# Side-chain edits in a minibinder against a gammaproteobacterial dehydrogenase

The starting design is a 74-residue minibinder that lays a three-stranded sheet against helices of its target, a dehydrogenase from Gammaproteobacteria.

Target sequence: MTSSVICITGASQGIGRGIADYFTELGHCVFNLDVKPSPDSSDTLKSLILDITDDVACNASFAQIGADNGRIDALINCASIFSTLTMKPFWEIESADWDQVINVNLKGTFNTCKSALPWLKQSSMGRIINFSSAVVPMGRPNYLHYVSSKAGIQGLSRAMAREVGDFNITVNAILPGATVTEVPRETVSPEQMKAMIQARCIKRPQEVSDLTGLVGFLCSDEASFITGQSFIVDGGLVVT

Starting binder sequence: GLSPIQLVNVEELAAHAAAAEELSKNEKVLVTIQVYETKEALILQVEIEDKKTGKTKVFVFKVDKEEEEKRRGQ

This is the structural model for those sequences.
Amino acid sequence: MTSSVICITGASQGIGRGIADYFTELGHCVFNLDVKPSPDSSDTLKSLILDITDDVACNASFAQIGADNGRIDALINCASIFSTLTMKPFWEIESADWDQVINVNLKGTFNTCKSALPWLKQSSMGRIINFSSAVVPMGRPNYLHYVSSKAGIQGLSRAMAREVGDFNITVNAILPGATVTEVPRETVSPEQMKAMIQARCIKRPQEVSDLTGLVGFLCSDEASFITGQSFIVDGGLVVT
Amino acid sequence: GLSPIQLVNVEELAAHAAAAEELSKNEKVLVTIQVYETKEALILQVEIEDKKTGKTKVFVFKVDKEEEEKRRGQ
């Protein structure tokens, strides 16, 4: 197994951190790009401060990583806004809050993909994995800005996959269900979490380890013919 | 991709930008030229695609603002 150059946005905490740790433990070179500083760093996990809504900063960060390593093999977009959002009917969502959510979750994902692309082209098997959410097929109410931004990730991923396929780059979206991490959540009450678990086919809390195997597979040689797809990982809460 | 980031001065960056612009007139290649500025640096990024093979090369030239200040003797 050769060491790959893996860029992960939003890997200072939560799902993104769990994915970063997964690749670090496999011996890959991992770069975390986050607005928050990472509590840890090592020779194999390096953190850069990046606001993904800043397209110039995205270009500079990915140019630094790509030029220093000769390529980028995978871009995994985990950065998003959700845990700090307040539940509101859509007619109460302020225009500025809408703009912020769309700007971070959707435009930010576009920015990082665009900035990383010249370096992903240098890889023999470039990979883009975009994190959407199971709330999209669920149609979760009272988070219309969030649901809209995550739905946009699916369309973005499909169209992008068609455009980059000739470069031997695959683009796929992962739609996780509510995942228990070290990050406190105010968007799901204990009673809501219990009800959600009971509605799943697999009736237990979801952990980051329920996602890392799929991420690892989609980044592997064996997944070279899988592109433009969306993968729901929620224990069977949403069945399609 | 071939090379690490090349540290250059402002005049050298301008020369590389001009060379890339001239190369973009060659119908056998597609040249994408980006110039962007951070707090610490001025960066020229040039991606050159061979239209026949689809293969690309990326060149990155960087002016370190602190080093440029020193060079000007200010």
């Amino acid at each position: 197994m050769t060491s790959s150059v893996i860029c992960i946005t939003g890997a200072s905490q939560g799902i993104g951190r769990g994915i970063a740790d997964y690749f670090t433990e496999l011996g890959h070179c991992v770069f975390n790009l986050d607005v928050k500083p990472s509590p840890d760093s090592s020779d194999t996990l390096k953190s850069l401060i990046l606001d993904i809504t800043d397209d110039v900063a995205c270009n500079a960060s990915f140019a630094q990583i790509g030029a220093d390593n000769g390529r980028i093999d995978a871009l995994i977009n985990c950065a998003s806004i959700f845990s700090t959002l307040t539940m509101k009917p859509f007619w109460e969502i302020e225009s500025a809050d809408w703009d912020q959510v769309i700007n971070v979750n959707l435009k930010g994902t576009f920015n990082t993909c665009k900035s990383a692309l010249p370096w992903l082209k240098q890889s023999s098997m470039g990979r883009i994995i975009n994190f959407s959410s199971a709330v999209v097929p669920m149609g979760r109410p009272n988070y219309l800005h969030y649901v809209s931004s995550k739905a946009g990730i699916q369309g973005l991923s499909r169209a992008m996959a068609r455009e980059v396929g000739d470069f031997n780059i695959t683009v796929n979206a992962i739609l996780p269900g509510a995942t228990v991490t070290e990050v406190p959540r105010e968007t799901v009450s204990p009673e809501q979490m219990k009800a959600m678990i009971q509605a799943r086919c697999i009736k237990r809390p979801q952990e980051v380890s329920d996602l890392t195997g799929l991420v690892g597979f989609l980044c592997s040689d064996e997944a070279s013919f899988i592109t433009g797809q969306s993968f729901i990982v929620d224990g069977g809460l949403v069945v399609t | 991709g071939l090379s690490p980031i090349q540290l250059v001065n402002v005049e050298e960056l301008a020369a590389h930008a001009a060379a890339a612009e001239e190369l973009s007139k060659n119908e056998k290649v597609l040249v994408t030229i980006q110039v962007y500025e951070t707090k610490e640096a001025l960066i020229l990024q040039v991606e050159i695609e061979d239209k026949k093979t689809g293969k690309t090369k990326v060149f990155v030239f960087k002016v370190d603002k602190e080093e440029e200040e020193k060079r000007r003797g200010q």

On the binder's first strand, Y36 rests against target V56, N59 and A60 and hydrogen-bonds to the N59 backbone. On the second, E47 forms a salt bridge with target K121. On the third, T56 hydrogen-bonds to target Q122, V58 lies against target P118 and W119, and V60 also meets W119. From a binder loop, I5 reaches target Q64 and A67.

All structures and binding effects here are model predictions, so experiments might show something different. Each mutant is compared with the baseline, the best design up to that point.

## 1. G1→N

What happens when the binder's first residue gains a small polar side chain? G1→N is expected to hurt badly. The glycine only grazes target G70, and with asparagine the binder has no reliable placement. This end of the chain may need glycine's small size or flexibility.

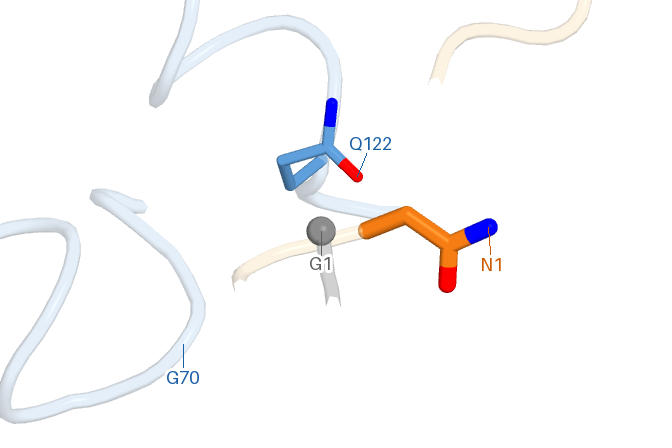
G1→N near target G70 and Q122, laid onto the earlier design's pose, with the old residue gray, the new one orange and target residues blue. Each close-up shows one of several predicted models, with close polar atoms joined by dashes; a bond that most other predictions lack is treated as absent in the text.

## 2. K57→R

Does it matter which positive side chain sits at binder position 57, on the third strand? With K57→R, computed binding stays about level. Both residues merely brush target Q122, so arginine's extra capacity for hydrogen bonds seems to go unused. The baseline keeps lysine.

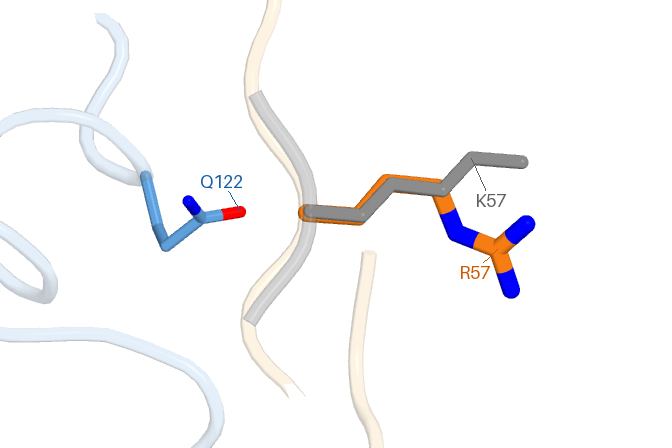
K57→R beside target Q122.

## 3. G1→Y

How does an aromatic ring fare at the binder's first position? G1→Y is expected to reduce affinity sharply. Glycine's glancing contact with target G70 gives way to an uncertain binding arrangement. Since asparagine and tyrosine both do poorly, the loss of glycine may matter more than what replaces it.

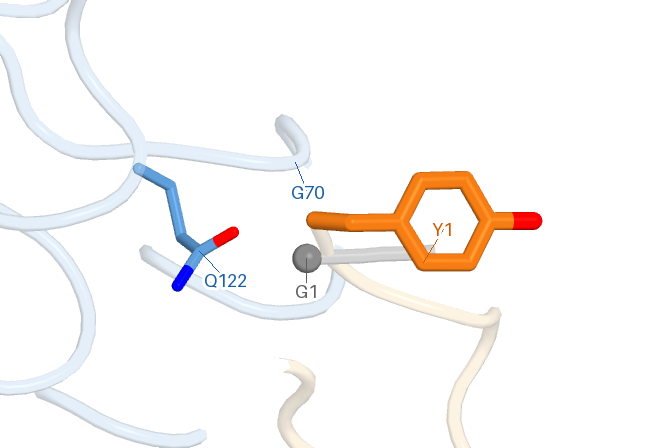
G1→Y laid onto the earlier design's pose, with target G70 and Q122.

## 4. T56→L

What if the binder's third strand trades a hydroxyl for a larger, purely hydrophobic side chain? With T56→L, the modelled interface deteriorates severely. Leucine cannot make threonine's side-chain hydrogen bond to target Q122, and no dependable complex emerges. The lost bond is a plausible cause, though added bulk could contribute.

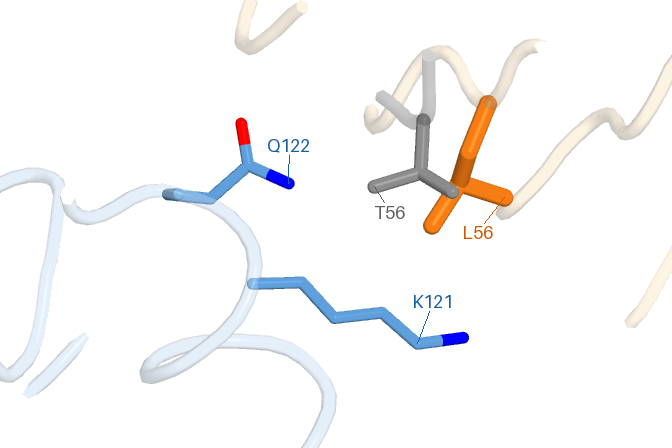
T56→L with target K121 and Q122.

## 5. Y36→F

What does removing the hydroxyl from the binder's first-strand tyrosine do? Y36→F is expected to help, and it becomes the baseline. Phenylalanine stays against target N59 but gives up the backbone hydrogen bond and the packing with target V56 and A60. Meanwhile, binder I43 comes to rest on A60.

These contacts alone do not explain the gain. One possibility is that the hydroxyl costs more to strip of water than its bond repays, and that the sheet settles better without it.

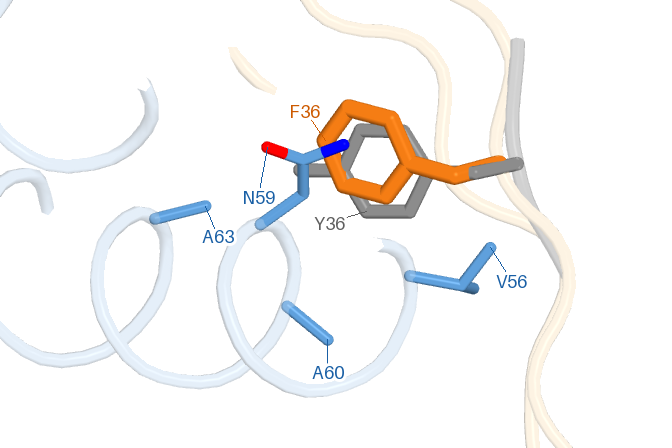
Y36→F among target V56, N59, A60 and A63.

## 6. T56→S

Does binder T56 need its methyl group? T56→S leaves computed binding essentially unchanged, and threonine stays. In this baseline it hydrogen-bonds to target Q122 through both backbone and side chain, and serine does likewise. A salt bridge appears between binder E49 and target K121, without evident benefit. Taken with the leucine mutant, this suggests that a small side chain with a hydroxyl is what counts.

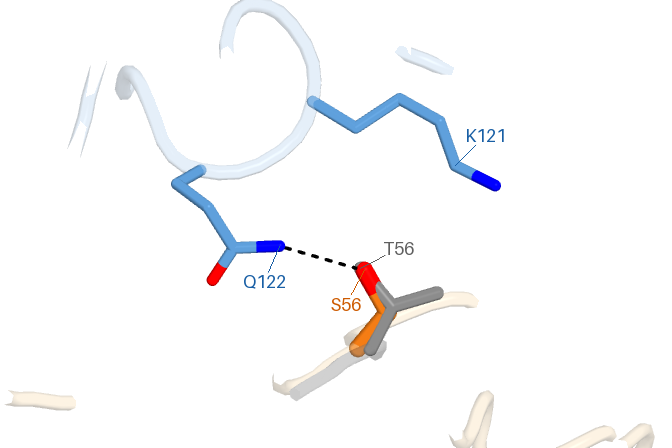
T56→S with target K121 and Q122.

## 7. Q45→F

How does a phenyl ring do in place of the glutamine on the binder's second strand? Computed binding goes down steeply with Q45→F. Glutamine lightly touches target A63, P118 and W119, whereas the mutant cannot be placed with confidence. Those nonpolar neighbours should suit a ring chemically, but there may be no room for one.

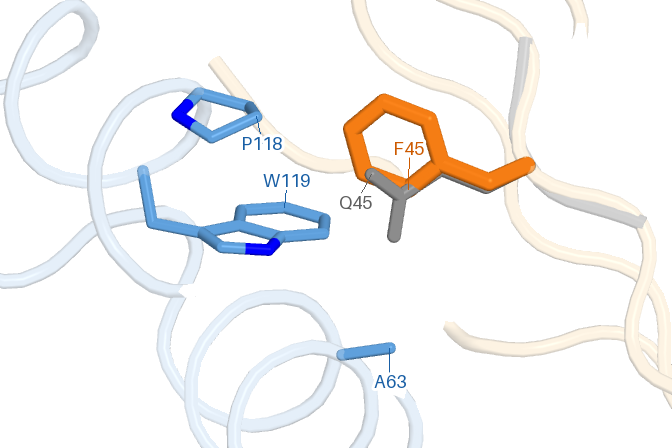
Q45→F laid onto the earlier design's pose, with target A63, P118 and W119.

## 8. Q45→D

And what about a short, charged side chain at the same position? Q45→D is expected to hurt greatly. Where glutamine skims target A63, P118 and W119, aspartate yields no convincing complex. Bulk cannot be the reason this time, but burying a charge beside nonpolar groups could be. Glutamine may suit the spot by being both neutral and flexible.

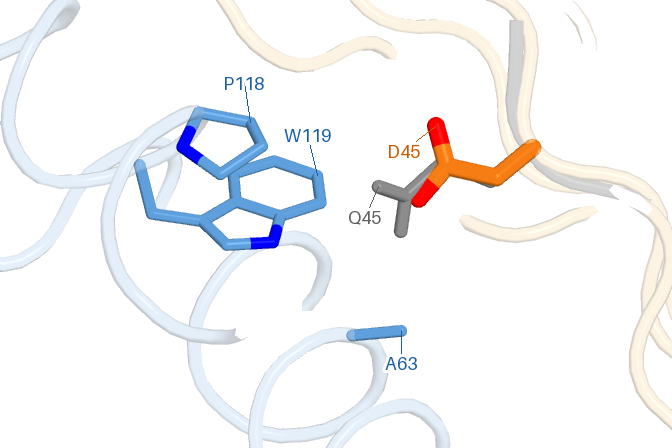
Q45→D near target A63, P118 and W119, laid onto the earlier design's pose.

## 9. E66→D

Does shortening an acidic side chain in the binder's second helix change anything? E66→D is expected to make little difference and is not carried forward. Neither residue keeps a steady contact with the target, and the charge is preserved.

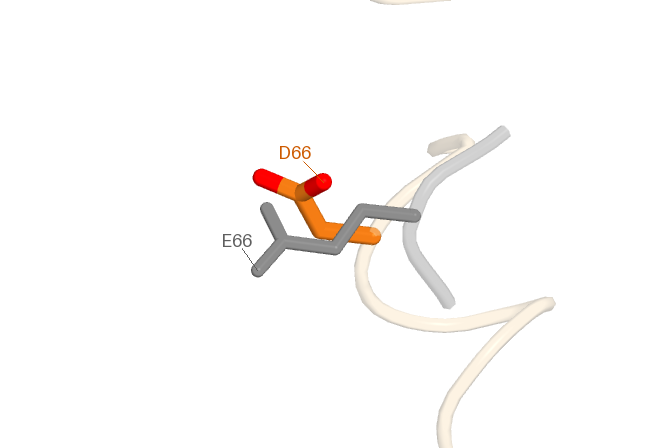
E66→D, with no target residue close enough to draw.

## 10. V58→M

What comes of a longer hydrophobic side chain on the binder's third strand? The modelled interface deteriorates sharply with V58→M. Valine sits against target P118 and W119, while methionine leaves the binder's position in doubt. Valine is compact and its branching favors strand geometry, so shape probably matters here as well as hydrophobicity.

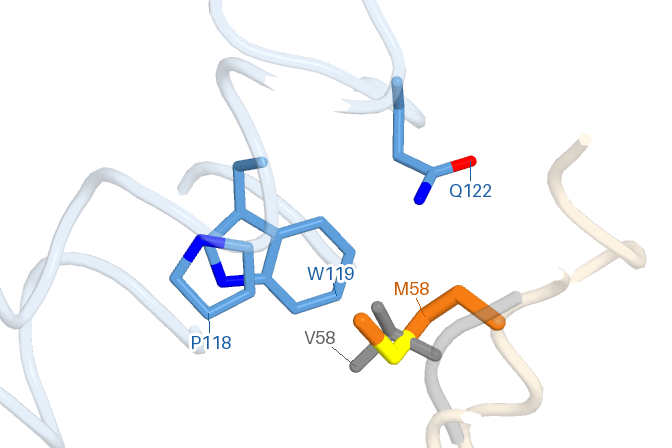
V58→M with target P118, W119 and Q122.

## 11. E67→A

What if the binder's second helix loses a charge altogether? After E67→A, computed binding is about the same, and the baseline keeps glutamate. Neither side chain engages the target consistently, which probably explains the tolerance.

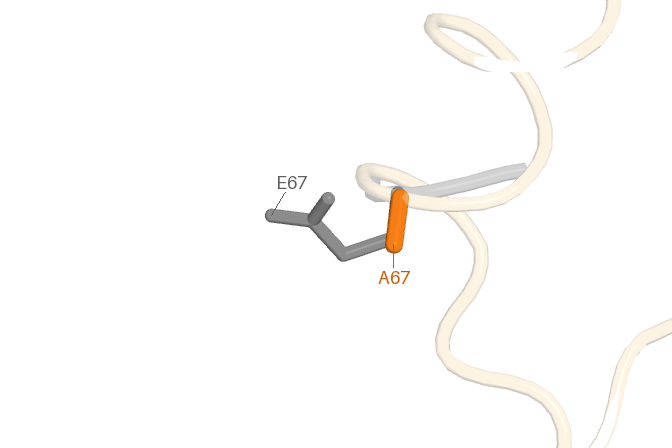
Binder E67→A, with no target residue near enough to show.

## 12. E37→W

How does a tryptophan fare next to binder F36 on the first strand? E37→W is expected to reduce affinity greatly. Glutamate makes only faint contact with target V56, and the mutant has no well-defined way of docking. So slight a contact does not explain the drop, which could reflect the added bulk or the lost charge.

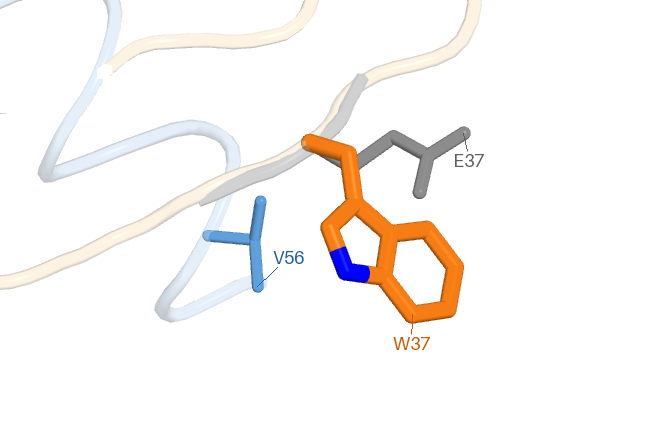
E37→W laid onto the earlier design's pose, beside target V56.

## 13. I43→W

And how does a tryptophan fare on the binder's second strand? With I43→W, the modelled interface improves greatly, and the edit joins F36 in the baseline. Isoleucine meets only target A60, whereas tryptophan spreads over A60 and A63. Binder F36 also gains packing against target V56. Alanines leave a low, nonpolar patch on a helix, and a broad ring seems well suited to covering it.

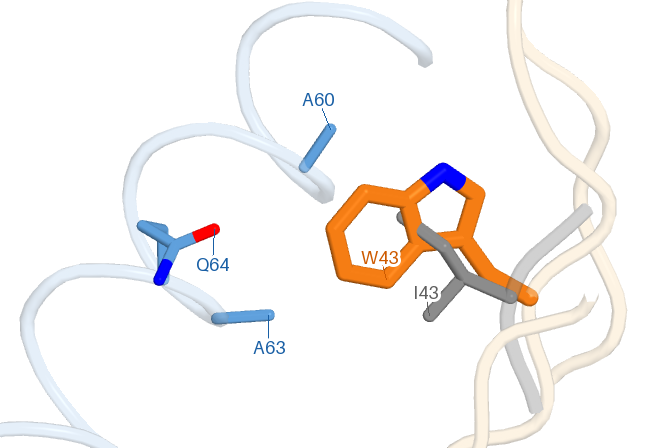
I43→W with target A60, A63 and Q64.

## 14. T38→I

What follows from making the binder's first strand more hydrophobic at position 38? T38→I sends computed binding far down, so threonine stays. Threonine just skims target V56 and A60, while isoleucine presses against target V56 and A57. Elsewhere, binder L2 gains contact with target G70, and binder V60 loses contact with target A63. These distant changes suggest that the binder shifts, gaining local packing at the expense of its overall fit.

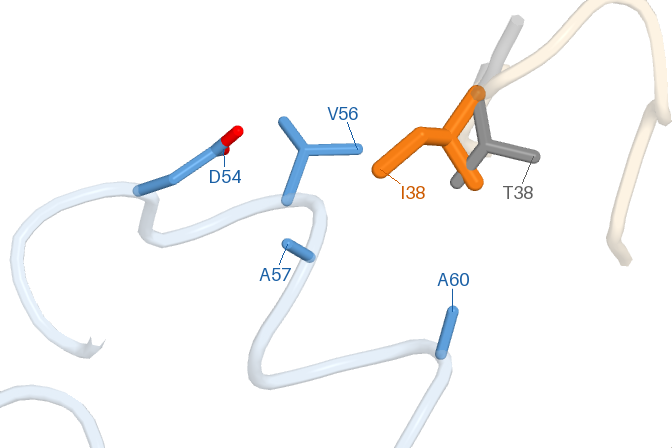
T38→I with target D54, V56, A57 and A60.

## 15. L2→V

What does a shorter side chain do in the binder's opening loop? L2→V is expected to enhance affinity, and it enters the baseline. Leucine has no lasting target contact, but valine nestles among target A67, G70, W119 and Q122, and binder G1 gains a backbone hydrogen bond to Q122. Binder W43 and V60 both lose their packing with target A63. The smaller residue apparently lets the loop tuck in, which seems to outweigh those losses.

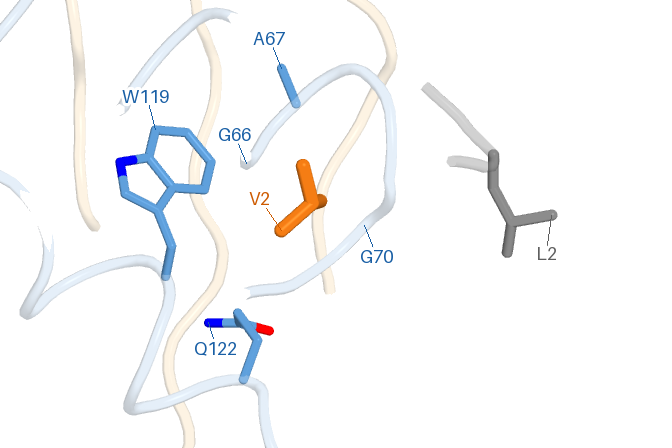
L2→V with target G66, A67, G70, W119 and Q122, the old binder laid onto the new pose.

## The resulting design

The best design overall carries L2→V + Y36→F + I43→W. Its interface is predicted with confidence, and its computed binding is far better than that of the start.

Final binder sequence: GVSPIQLVNVEELAAHAAAAEELSKNEKVLVTIQVFETKEALWLQVEIEDKKTGKTKVFVFKVDKEEEEKRRGQ

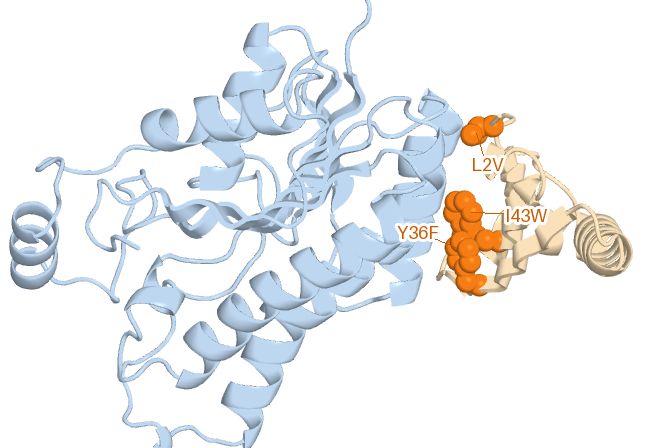
The whole final complex, with the target pale blue, the binder pale orange and the side chains that differ from the start as orange spheres.

So what does this target want from a binder? The predictions favor aromatic rings along the helix bearing target V56, N59 and A60: phenylalanine rather than tyrosine at binder position 36, and tryptophan at 43. Around target W119 they favor compact valines at binder positions 2 and 58, with a neutral, flexible glutamine at 45. At binder position 56 they favor threonine or serine, whose hydroxyl can bond to target Q122.

Binder I5 against target Q64 and A67, binder V60 against target W119, and the salt bridge from binder E47 to target K121 also carry the modelled interface, though no mutant tests them.

The predictions disfavor replacing binder G1 with asparagine or tyrosine, as well as tryptophan at 37, isoleucine at 38, phenylalanine or aspartate at 45, leucine at 56 and methionine at 58. They are indifferent to the edits tried at binder positions 57, 66 and 67. Among these mutants, extra bulk is expected to help only over the target's alanine patch, where there appears to be room for it.